The target was a bacterial ribulose-phosphate 3-epimerase.

Target sequence: MITVHVEAEHDVAETLRRIREAGCQAGLALNPATPFEAAIPFLDQIDLLLCMTVVPGFGGQAFMAEVLPKISAAAAYRDQHGLSYHIEVDGGIVTETAGRCGQAGANVMVAGSSTFRAPDMAAAVAQIREA

Starting minibinder sequence: GDVKIRMLFFRKPNRFTLTATRTEDGRTVEKEITVKVKDPNEDSRRTATLEFGDQRATVTLTVRNGRPSAHVILRRGDNSFEITFN

The predicted pose of the binder on its target:
């Protein structure tokens, strides 16, 4: 599978067509600030929509919950129009955020090694102080 | 190097693909497992494990009453977390 960003400076439709003509599956990625509507012209040409949940290129970023409505919109549009693309999320994926993305309609998730953390020590410390 | 775990849950056909990828010094190493159900109309539970460096991923793909779900446990040393797909 080859995934391209809708924000890229090229003919996105042409690139998607060339990917599929090469026998590859095609993906389209949206940065967090990019509205779902930017993807609509291409949705019948893709096998996967990636909704980034952090800004690409900046490590250690927290999950952006404001992307969740975009995931839901992509799932609703797919169902309403008889489309079959997967919905992927990447960035800040742990147990809680994965659950929220799954409820919104994502079925593809990427977790990085930086998400392997000890149990939440801040929450544990806060509970001790209140006791 | 950093390891990325990509998890694909397919409801139709009912399967789960997990891909572990590491890039070090411009080199990419990849390992993948797929768990699938032979009959989606029959209750079933299938488990597979992928080991990749110091990390382990355990995938359980379940069909119950025609409803697929997947449960993933990601481990690195003494640390772990879980992801559920419904």
């Amino acid at each position: 599978m080859i995934t391209v960003h809708v924000e890229a400076e090229h003919d996105v439709a042409e690139t998607l067509r060339r990917i599929r003509e090469a026998g590859c599956q095609a993906g389209l990625a949206l940065n967090p600030a990019t509205p779902f509507e930017a993807a609509i012209p291409f949705l019948d040409q893709i096998d996967l929509l990636l909704c980034m949940t952090v800004v690409p290129g900046f490590g250690g970023q927290a999950f952006m919950a404001e992307v969740l409505p975009k995931i839901s919109a992509a799932a609703a549009y797919r169902d309403q129009h008889g489309l079959s693309y997967h919905i992927e999320v990447d960035g800040g994926i742990v147990t809680e955020t994965a659950g929220r993305c799954g409820q919104a309609g994502a079925n593809v998730m990427v977790a990085g090694s930086s998400t392997f953390r000890a149990p939440d020590m801040a929450a544990a410390v806060a509970q001790i102080r209140e006791a | 190097g950093d390891v990325k775990i990509r998890m694909l849950f397919f409801r139709k056909p009912n399967r789960f693909t997990l891909t572990a990828t590491r890039t070090e010094d411009g080199r990419t190493v990849e390992k993948e497992i797929t768990v699938k159900v032979k009959d989606p109309n029959e209750d079933s539970r299938r488990t597979a494990t992928l080991e990749f460096g110091d990390q382990r991923a355990t995938v359980t793909l379940t069909v119950r009453n025609g409803r697929p779900s997947a449960h993933v446990i990601l481990r690195r040393g003494d640390n772990s977390f879980e992801i559920t797909f419904n």

All structures and binding outcomes reported here were computed, and none was measured.

The interaction made by the D2L+L74D candidate was predicted to be far weaker than that of the starting design, the initial lead. Binder D2 had formed a hydrogen bond with target S113, and binder L74 had rested against target F116. The candidate could not be placed reliably on the target. Leucine has no side-chain hydrogen-bonding group and aspartate is a poor partner for an aromatic ring, so either mutation could have been responsible.

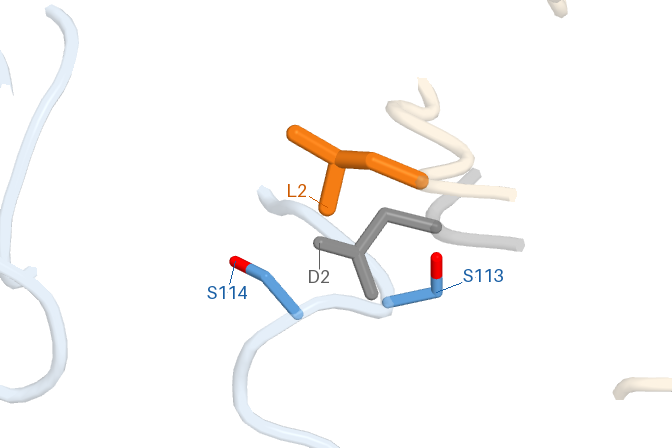
D2L beside target S113 and S114, with the old side chain in gray, the new one in orange and target residues in blue. Dashes in these pictures mark polar contacts in a single prediction; some don't hold up in repeat predictions, and the text doesn't count them.

For K4H+I5L+R76K+F85H, the prediction was much poorer binding, again without a dependable structure. In the binder's first strand, K4 had lain against target V110 and I5 had paired its backbone with target A111. Binder R76 had touched target F116, and binder F85 had covered target N107 and M109. Two polar histidines may have suited these largely nonpolar sites poorly, but the mutations could not be separated.

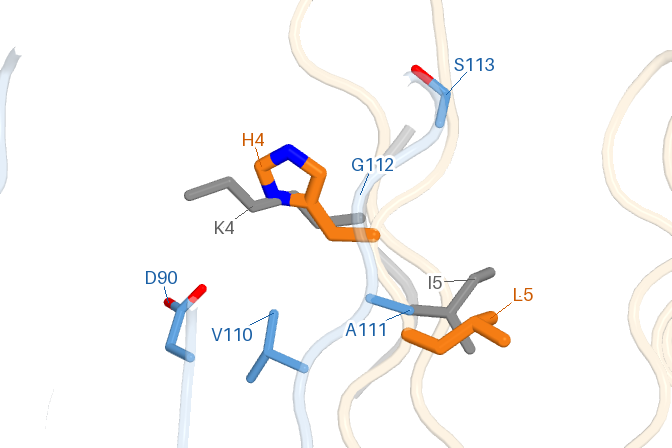
K4H and I5L, laid onto the earlier design's pose, near target V110, A111 and G112.

Between the current lead and F9N+L61R+R76E+I83V, the better predicted binder was the lead, by a wide margin. Binder N9 kept the backbone pairing with target N107 but lost a further hydrogen bond to it. Binder E76 still met target F116, and position 61 remained outside the interface. The binder shifted, its residue 83 moving from target A98 to V94 and its F85 leaving target N107. These rearrangements did not identify a single cause.

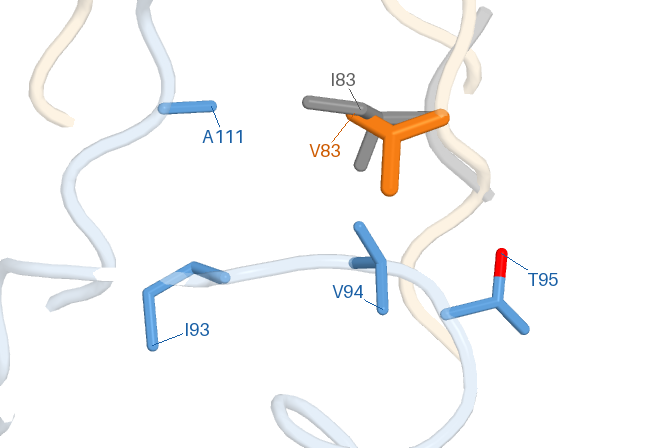
I83V near target I93, V94 and T95, with the old binder laid onto the new pose.

The next candidate, I5V+Q55L, left predicted binding about the same, and the lead was retained. Binder V5 preserved the backbone pairing with target A111 and added a contact with target F116. Binder L55, in the fifth strand, lay against that same ring, as glutamine had. Both aliphatic side chains appeared compatible with F116, although together they brought no clear gain.

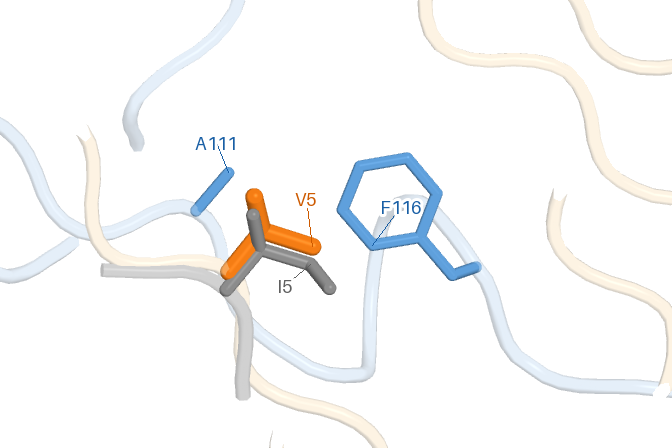
I5V with target A111 and F116.

With V3F+R6S+R11E+F81Y, the modelled interaction lost a great deal of strength, and no trustworthy pose emerged. Binder V3 had been hydrogen-bonded through its backbone to target S113, while R11 had made no stable contact. Binder R6 had formed a salt bridge with target E88 and lain across V108 and V110, roles that a short, neutral serine could hardly fill. Binder F81 had sat against target V94, T115 and F116, where an added hydroxyl may also have been costly.

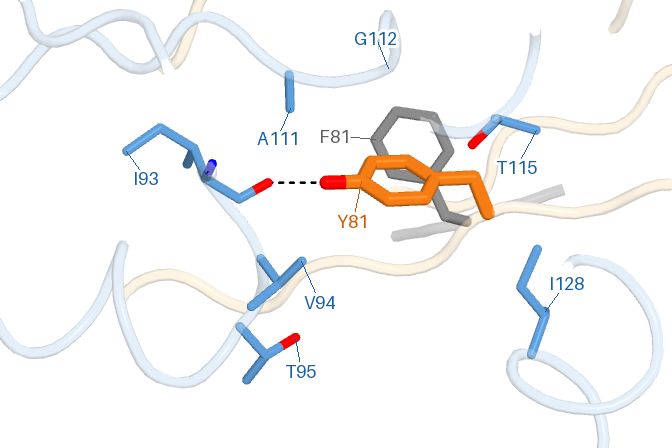
F81Y among target I93, V94, T95 and T115.

L8M+F9V+R75Q+N79D was predicted to bind less well than the current lead. Binder M8 reached target H86 as well as V108, and binder V9 touched target M109 but retained only its backbone pairing with N107. Binder position 75 remained marginal, and D79 lost the faint contact with target residues 116–119. Elsewhere, binder V3 lost its pairing with target S113, and binder F10 and I83 left target H86 and A98. Binder R11 and T84 gained hydrogen bonds, but R11 also approached the like-charged target R78. The losses apparently outweighed the gains.

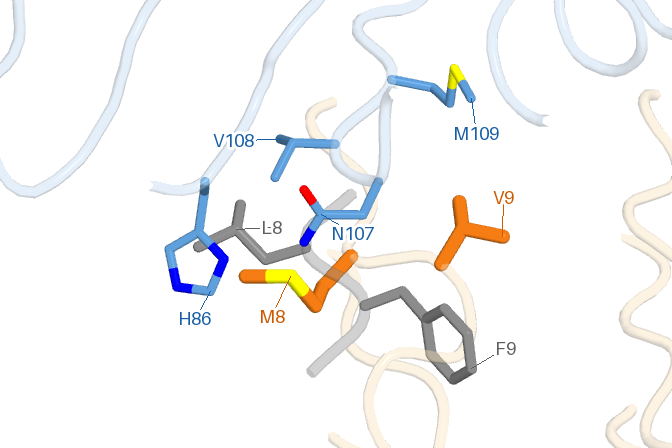
L8M and F9V beside target H86, N107, V108 and M109.

Of the current lead and V3A+F81H, the lead was expected to bind far better. No reliable complex was obtained for the candidate. Alanine could in principle have kept the backbone bonds between binder residue 3 and target S113, although it favors strands less than valine does. Histidine made binder position 81 smaller and more polar, plausibly a poor match for target V94 and F116.

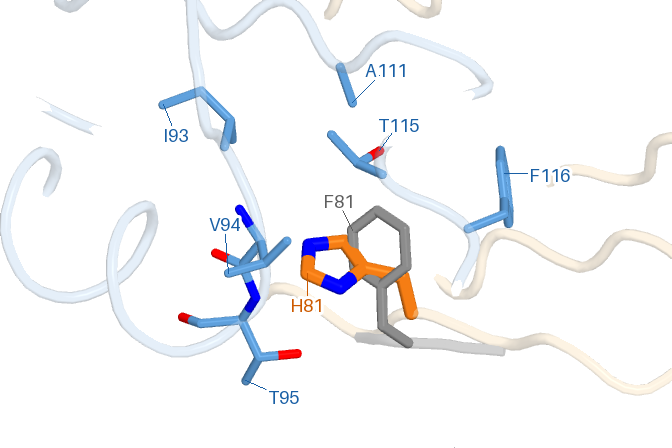
F81H, laid onto the earlier design's pose, near target V94, T115 and F116.

R11S+R75Y+E82D+F85L hurt predicted binding severely. Binder S11 and Y75 only grazed the target. Binder D82 lost the backbone hydrogen bond that E82 had made to target T95, and binder L85 kept target M109 but no longer reached N107. The pose shifted, and binder F10 left target H86. Shorter side chains at 82 and 85 may have loosened the hold of the binder's seventh strand.

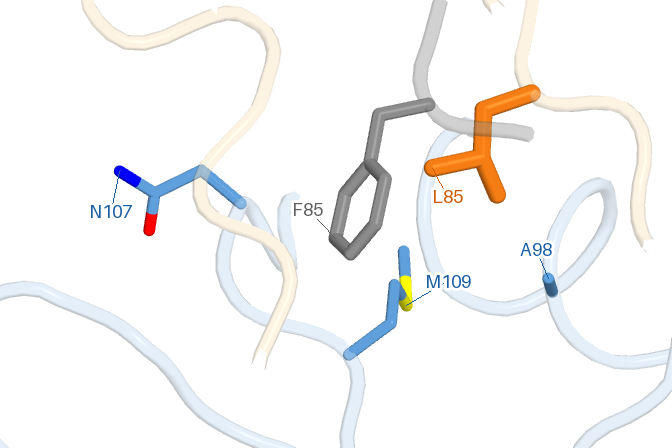
F85L with target A98, N107 and M109.

The interaction of D2N+K4N+F9S+F10Q was computed to be much weaker than the current lead's, and its geometry was uncertain. All four mutations fell in the binder's first strand, at residues that had contacted target S113, V110, N107 and H86, respectively. Replacing a long lysine and two aromatic rings with smaller polar groups removed considerable nonpolar surface and may have destabilized the strand.

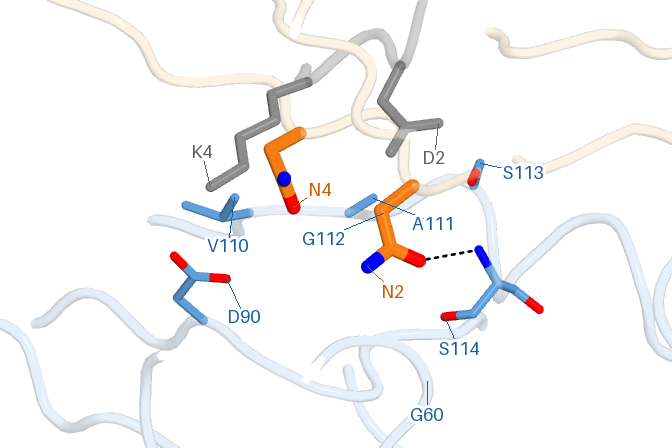
K4N and D2N near target V110, G112, S113 and S114.

For L74H+F81L, the forecast was far worse binding. Binder H74 still touched target F116, and binder L81 kept target V94 and F116 but lost T115. Binder N79 gained a contact with F116, whereas binder M7 and F85 lost side-chain contacts with target M109 and N107, respectively. Leucine may have filled the phenylalanine site incompletely, although the polar histidine could also have contributed.

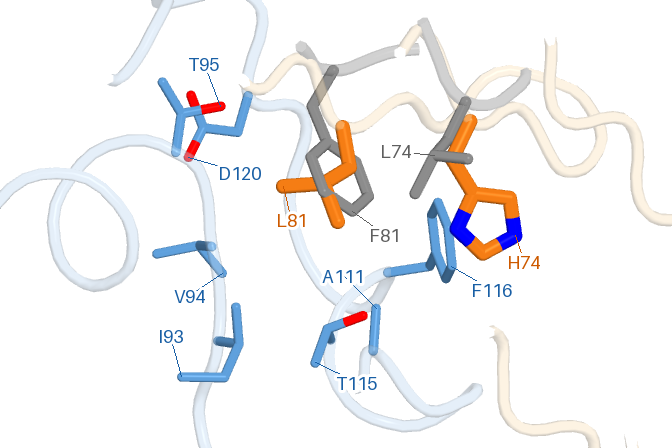
F81L and L74H near target V94, T115 and F116.

Between the current lead and K4L+I5L, the prediction strongly favored the lead. Locally little changed, since binder L4 lay against target V110 and binder L5 paired with target A111. The binder as a whole shifted, however, and its M7, F81 and F85 lost side-chain contacts with target M109, F116 and N107, respectively. Isoleucine and valine are β-branched and favor strands, which may explain why valine had been tolerated at position 5 while both candidates with leucine fared badly. Both of those had also replaced K4.

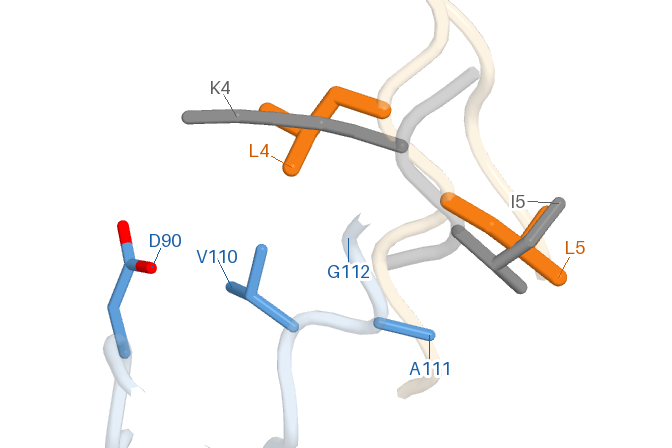
K4L and I5L beside target D90, V110, A111 and G112.

R6K+F85M, though chemically conservative, reduced predicted binding. Binder K6 kept the salt bridge with target E88 and the contacts with V108 and V110, and binder M85 still met target N107 and M109. The pose shifted, but the contacts themselves did not explain the decline.

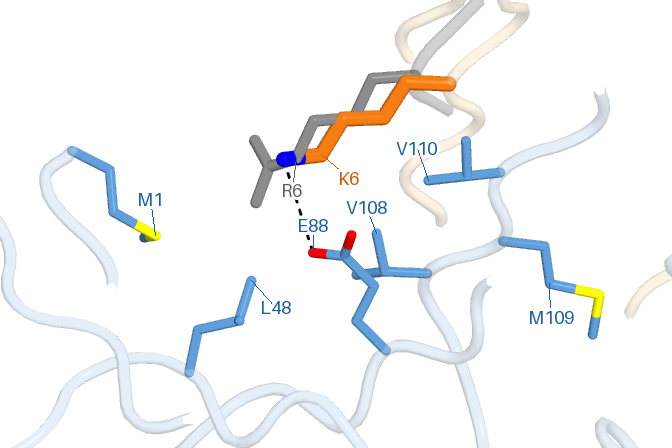
R6K with target E88, V108 and V110.

The S44A+Q55I+A57L+S80E candidate roughly kept the predicted strength of the current lead and did not replace it. Binder positions 44, 57 and 80 made no lasting target contact before or after, and binder I55 stayed against target F116. Binder I5 and N79 gained contacts with F116, while binder M7 lost its side-chain contact with target M109. Position 55 again appeared to tolerate an aliphatic residue.

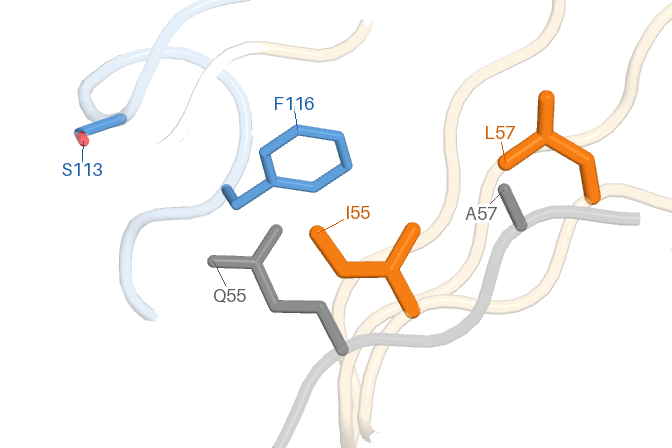
Q55I and A57L near target S113 and F116.

F81Y+F85L was expected to bind much more weakly. Binder Y81 retained target F116 but lost V94 and T115, and binder L85 only brushed the surface around target M109. In the shifted pose, the hydrogen bond to target T95 passed from binder E82 to T84, binder I83 moved from target A98 to V94, and binder I5 reached F116. This suggested that the seventh strand had slipped once both its phenylalanines were replaced.

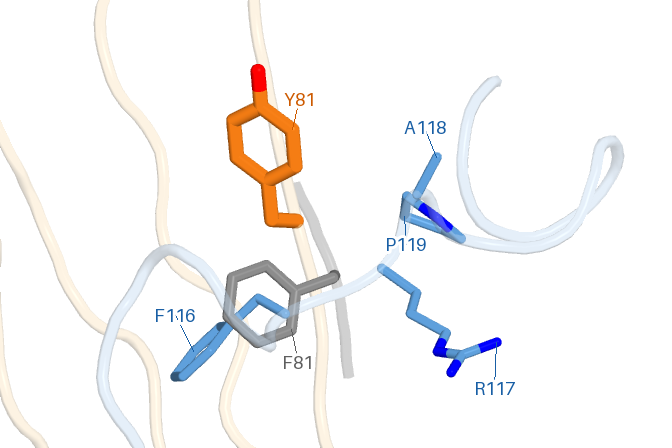
F81Y near target F116, R117, A118 and P119, with the old binder laid onto the new pose.

Of the current lead and I5V+F9N+F10D+Q55L, the better predicted binder was the candidate, and all four mutations were carried forward. Binder V5 and L55 both contacted target F116, and binder N9 kept the hydrogen bonds to target N107. Binder D10 largely gave up target H86, while binder L8 and F85 lost target V108 and N107. Because I5V+Q55L alone had been neutral, the gain pointed to F9N+F10D, at least in this background. Polar residues may have suited the end of the strand better than two phenylalanines, but the contacts offered no clear explanation.

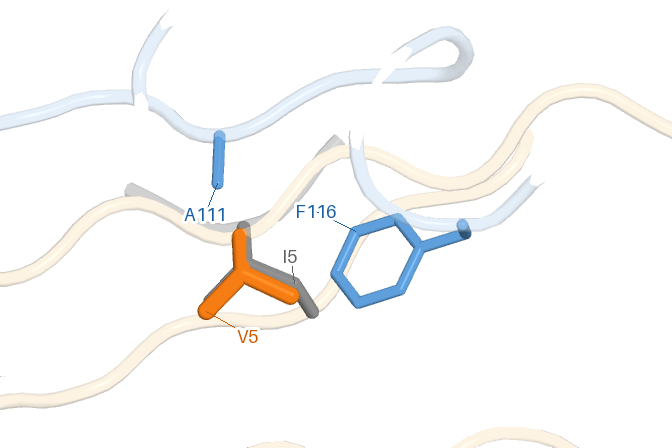
I5V beside target A111 and F116.

K4F+N79W weakened predicted binding relative to the new lead. Binder F4 engaged target V110 and S114, whereas lysine had only skimmed the target. Binder W79 lay against target G112, giving up asparagine's contact with A118 and its hydrogen bond to the R117 backbone. The pose shifted, and although binder L8 and F81 gained contacts, binder L55, L74 and R76 all left target F116. The bulky rings may have pushed the binder away from that residue.

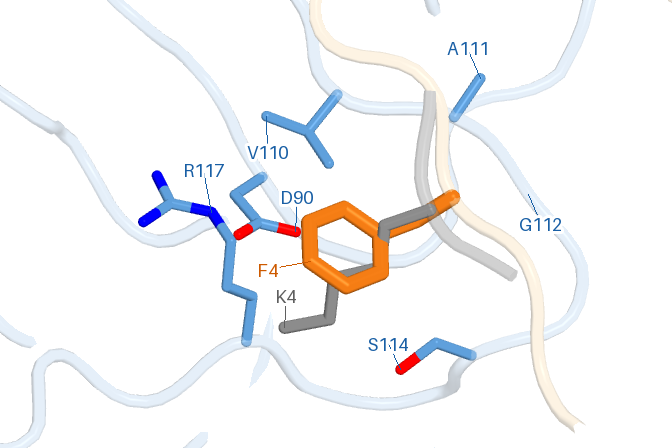
K4F near target V110, G112 and S114.

The modelled interaction of M7L+L8I+F81N+I83E fell far short of the current lead's. Binder L7 kept its backbone pairing with target M109 but lost the side-chain contact, and binder residue 8 moved from target H86 to V108. Binder N81 abandoned target V94 and T115, and E83 moved from target A98 to A123. Binder L55, N79 and E82 also lost target F116, R117 and T95, respectively. An amide and a charge facing a mostly nonpolar patch probably helped displace the seventh strand.

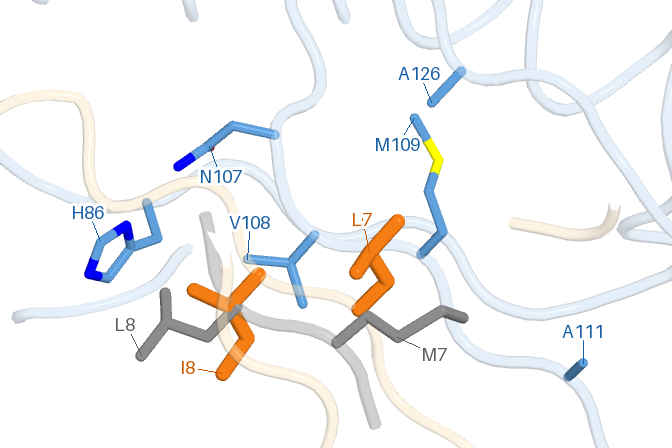
M7L and L8I beside target H86, N107, V108 and M109.

For S80Y+I83T, the prediction was better binding, and this candidate became the lead. Neither new residue made much contact: binder Y80 grazed target T95, and binder T83 only approached target A98 and G99, where isoleucine had rested on A98. The gains lay elsewhere, as binder V3, N79 and F81 reached target F116, T115 and I93, respectively. The pair may have let the seventh strand settle more closely, but neither mutation was tested alone.

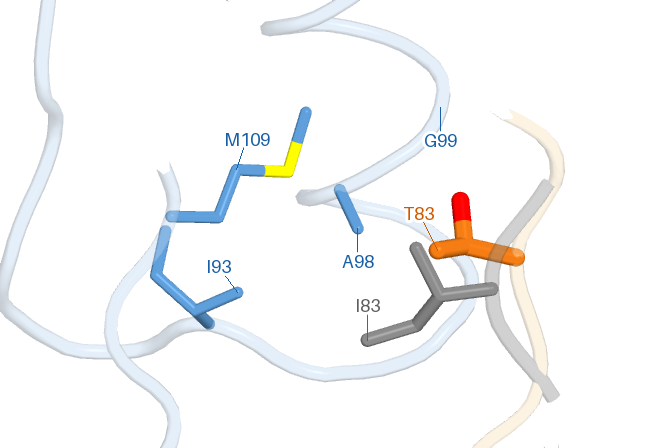
I83T near target I93, A98, G99 and M109.

Between the current lead and K4N+N79T+Y80P+F81Y, the lead was the far better predicted binder. Binder N4 lost target V110, and binder T79 lost target T115, F116 and the hydrogen bond to R117. Binder Y81 kept target V94 and T115 but not I93, T95 or A98. The pose shifted, binder F85 left target N107, and renewed bonds between binder V3 and target S113 did not compensate. P80 made no target contact and, lacking a backbone NH, may have distorted the strand.

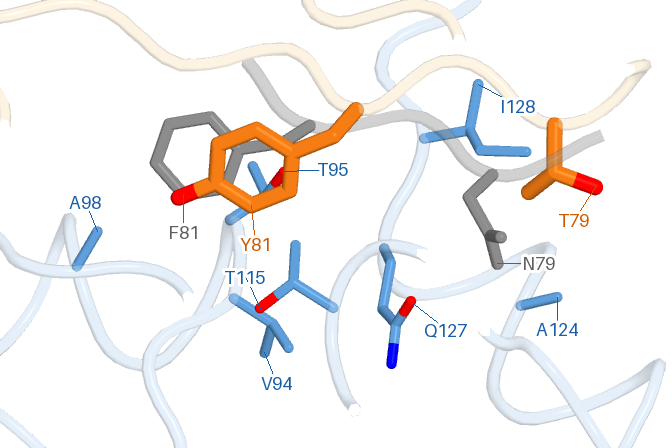
F81Y and N79T near target V94, T95, A98 and T115.

The best design overall carried I5V+F9N+F10D+Q55L+S80Y+I83T. It was predicted, with a confidently modelled interface, to bind far better than the starting design.

Final sequence: GDVKVRMLNDRKPNRFTLTATRTEDGRTVEKEITVKVKDPNEDSRRTATLEFGDLRATVTLTVRNGRPSAHVILRRGDNYFETTFN

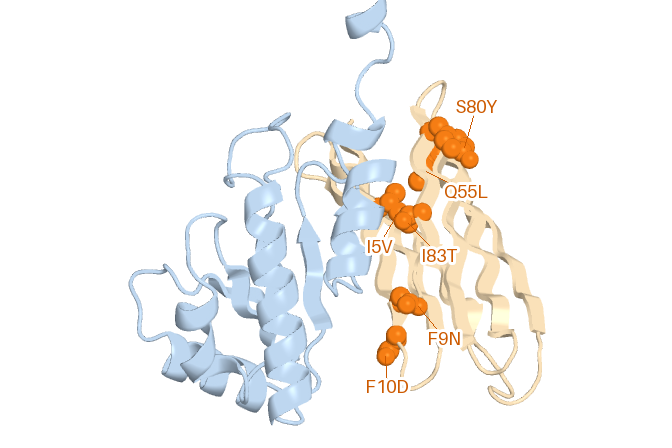
The final complex, with the target in pale blue, the binder in pale orange and side chains that differ from the start as orange spheres.

The predictions favored a binder whose first strand paired through the backbones of residues 5, 7 and 9 with target A111, M109 and N107. Along that strand they favored long side chains, with K4 against target V110, M7 against M109, L8 against H86 and V108, and R6 both covering V108 and V110 and bridging to E88. A β-branched residue suited position 5, and polar residues were accommodated at 9 and 10. Target F116 was best surrounded by the nonpolar surfaces of binder V3, V5, L55, L74 and R76.

In the seventh strand, the predictions favored phenylalanine at 81 against target I93, V94, T95, A98 and T115, and at 85 against target N107 and M109. Binder N79 and E82 supplied hydrogen bonds to target R117 and T95, and threonine at 83 was favored together with tyrosine at 80. Every candidate that replaced binder K4, R6, L74, N79, F81 or F85 was predicted to bind worse, although always alongside other mutations. The predictions thus argued against even conservative replacements at those positions, and against added polarity or bulk that could disturb the nonpolar contacts with target V94 and F116.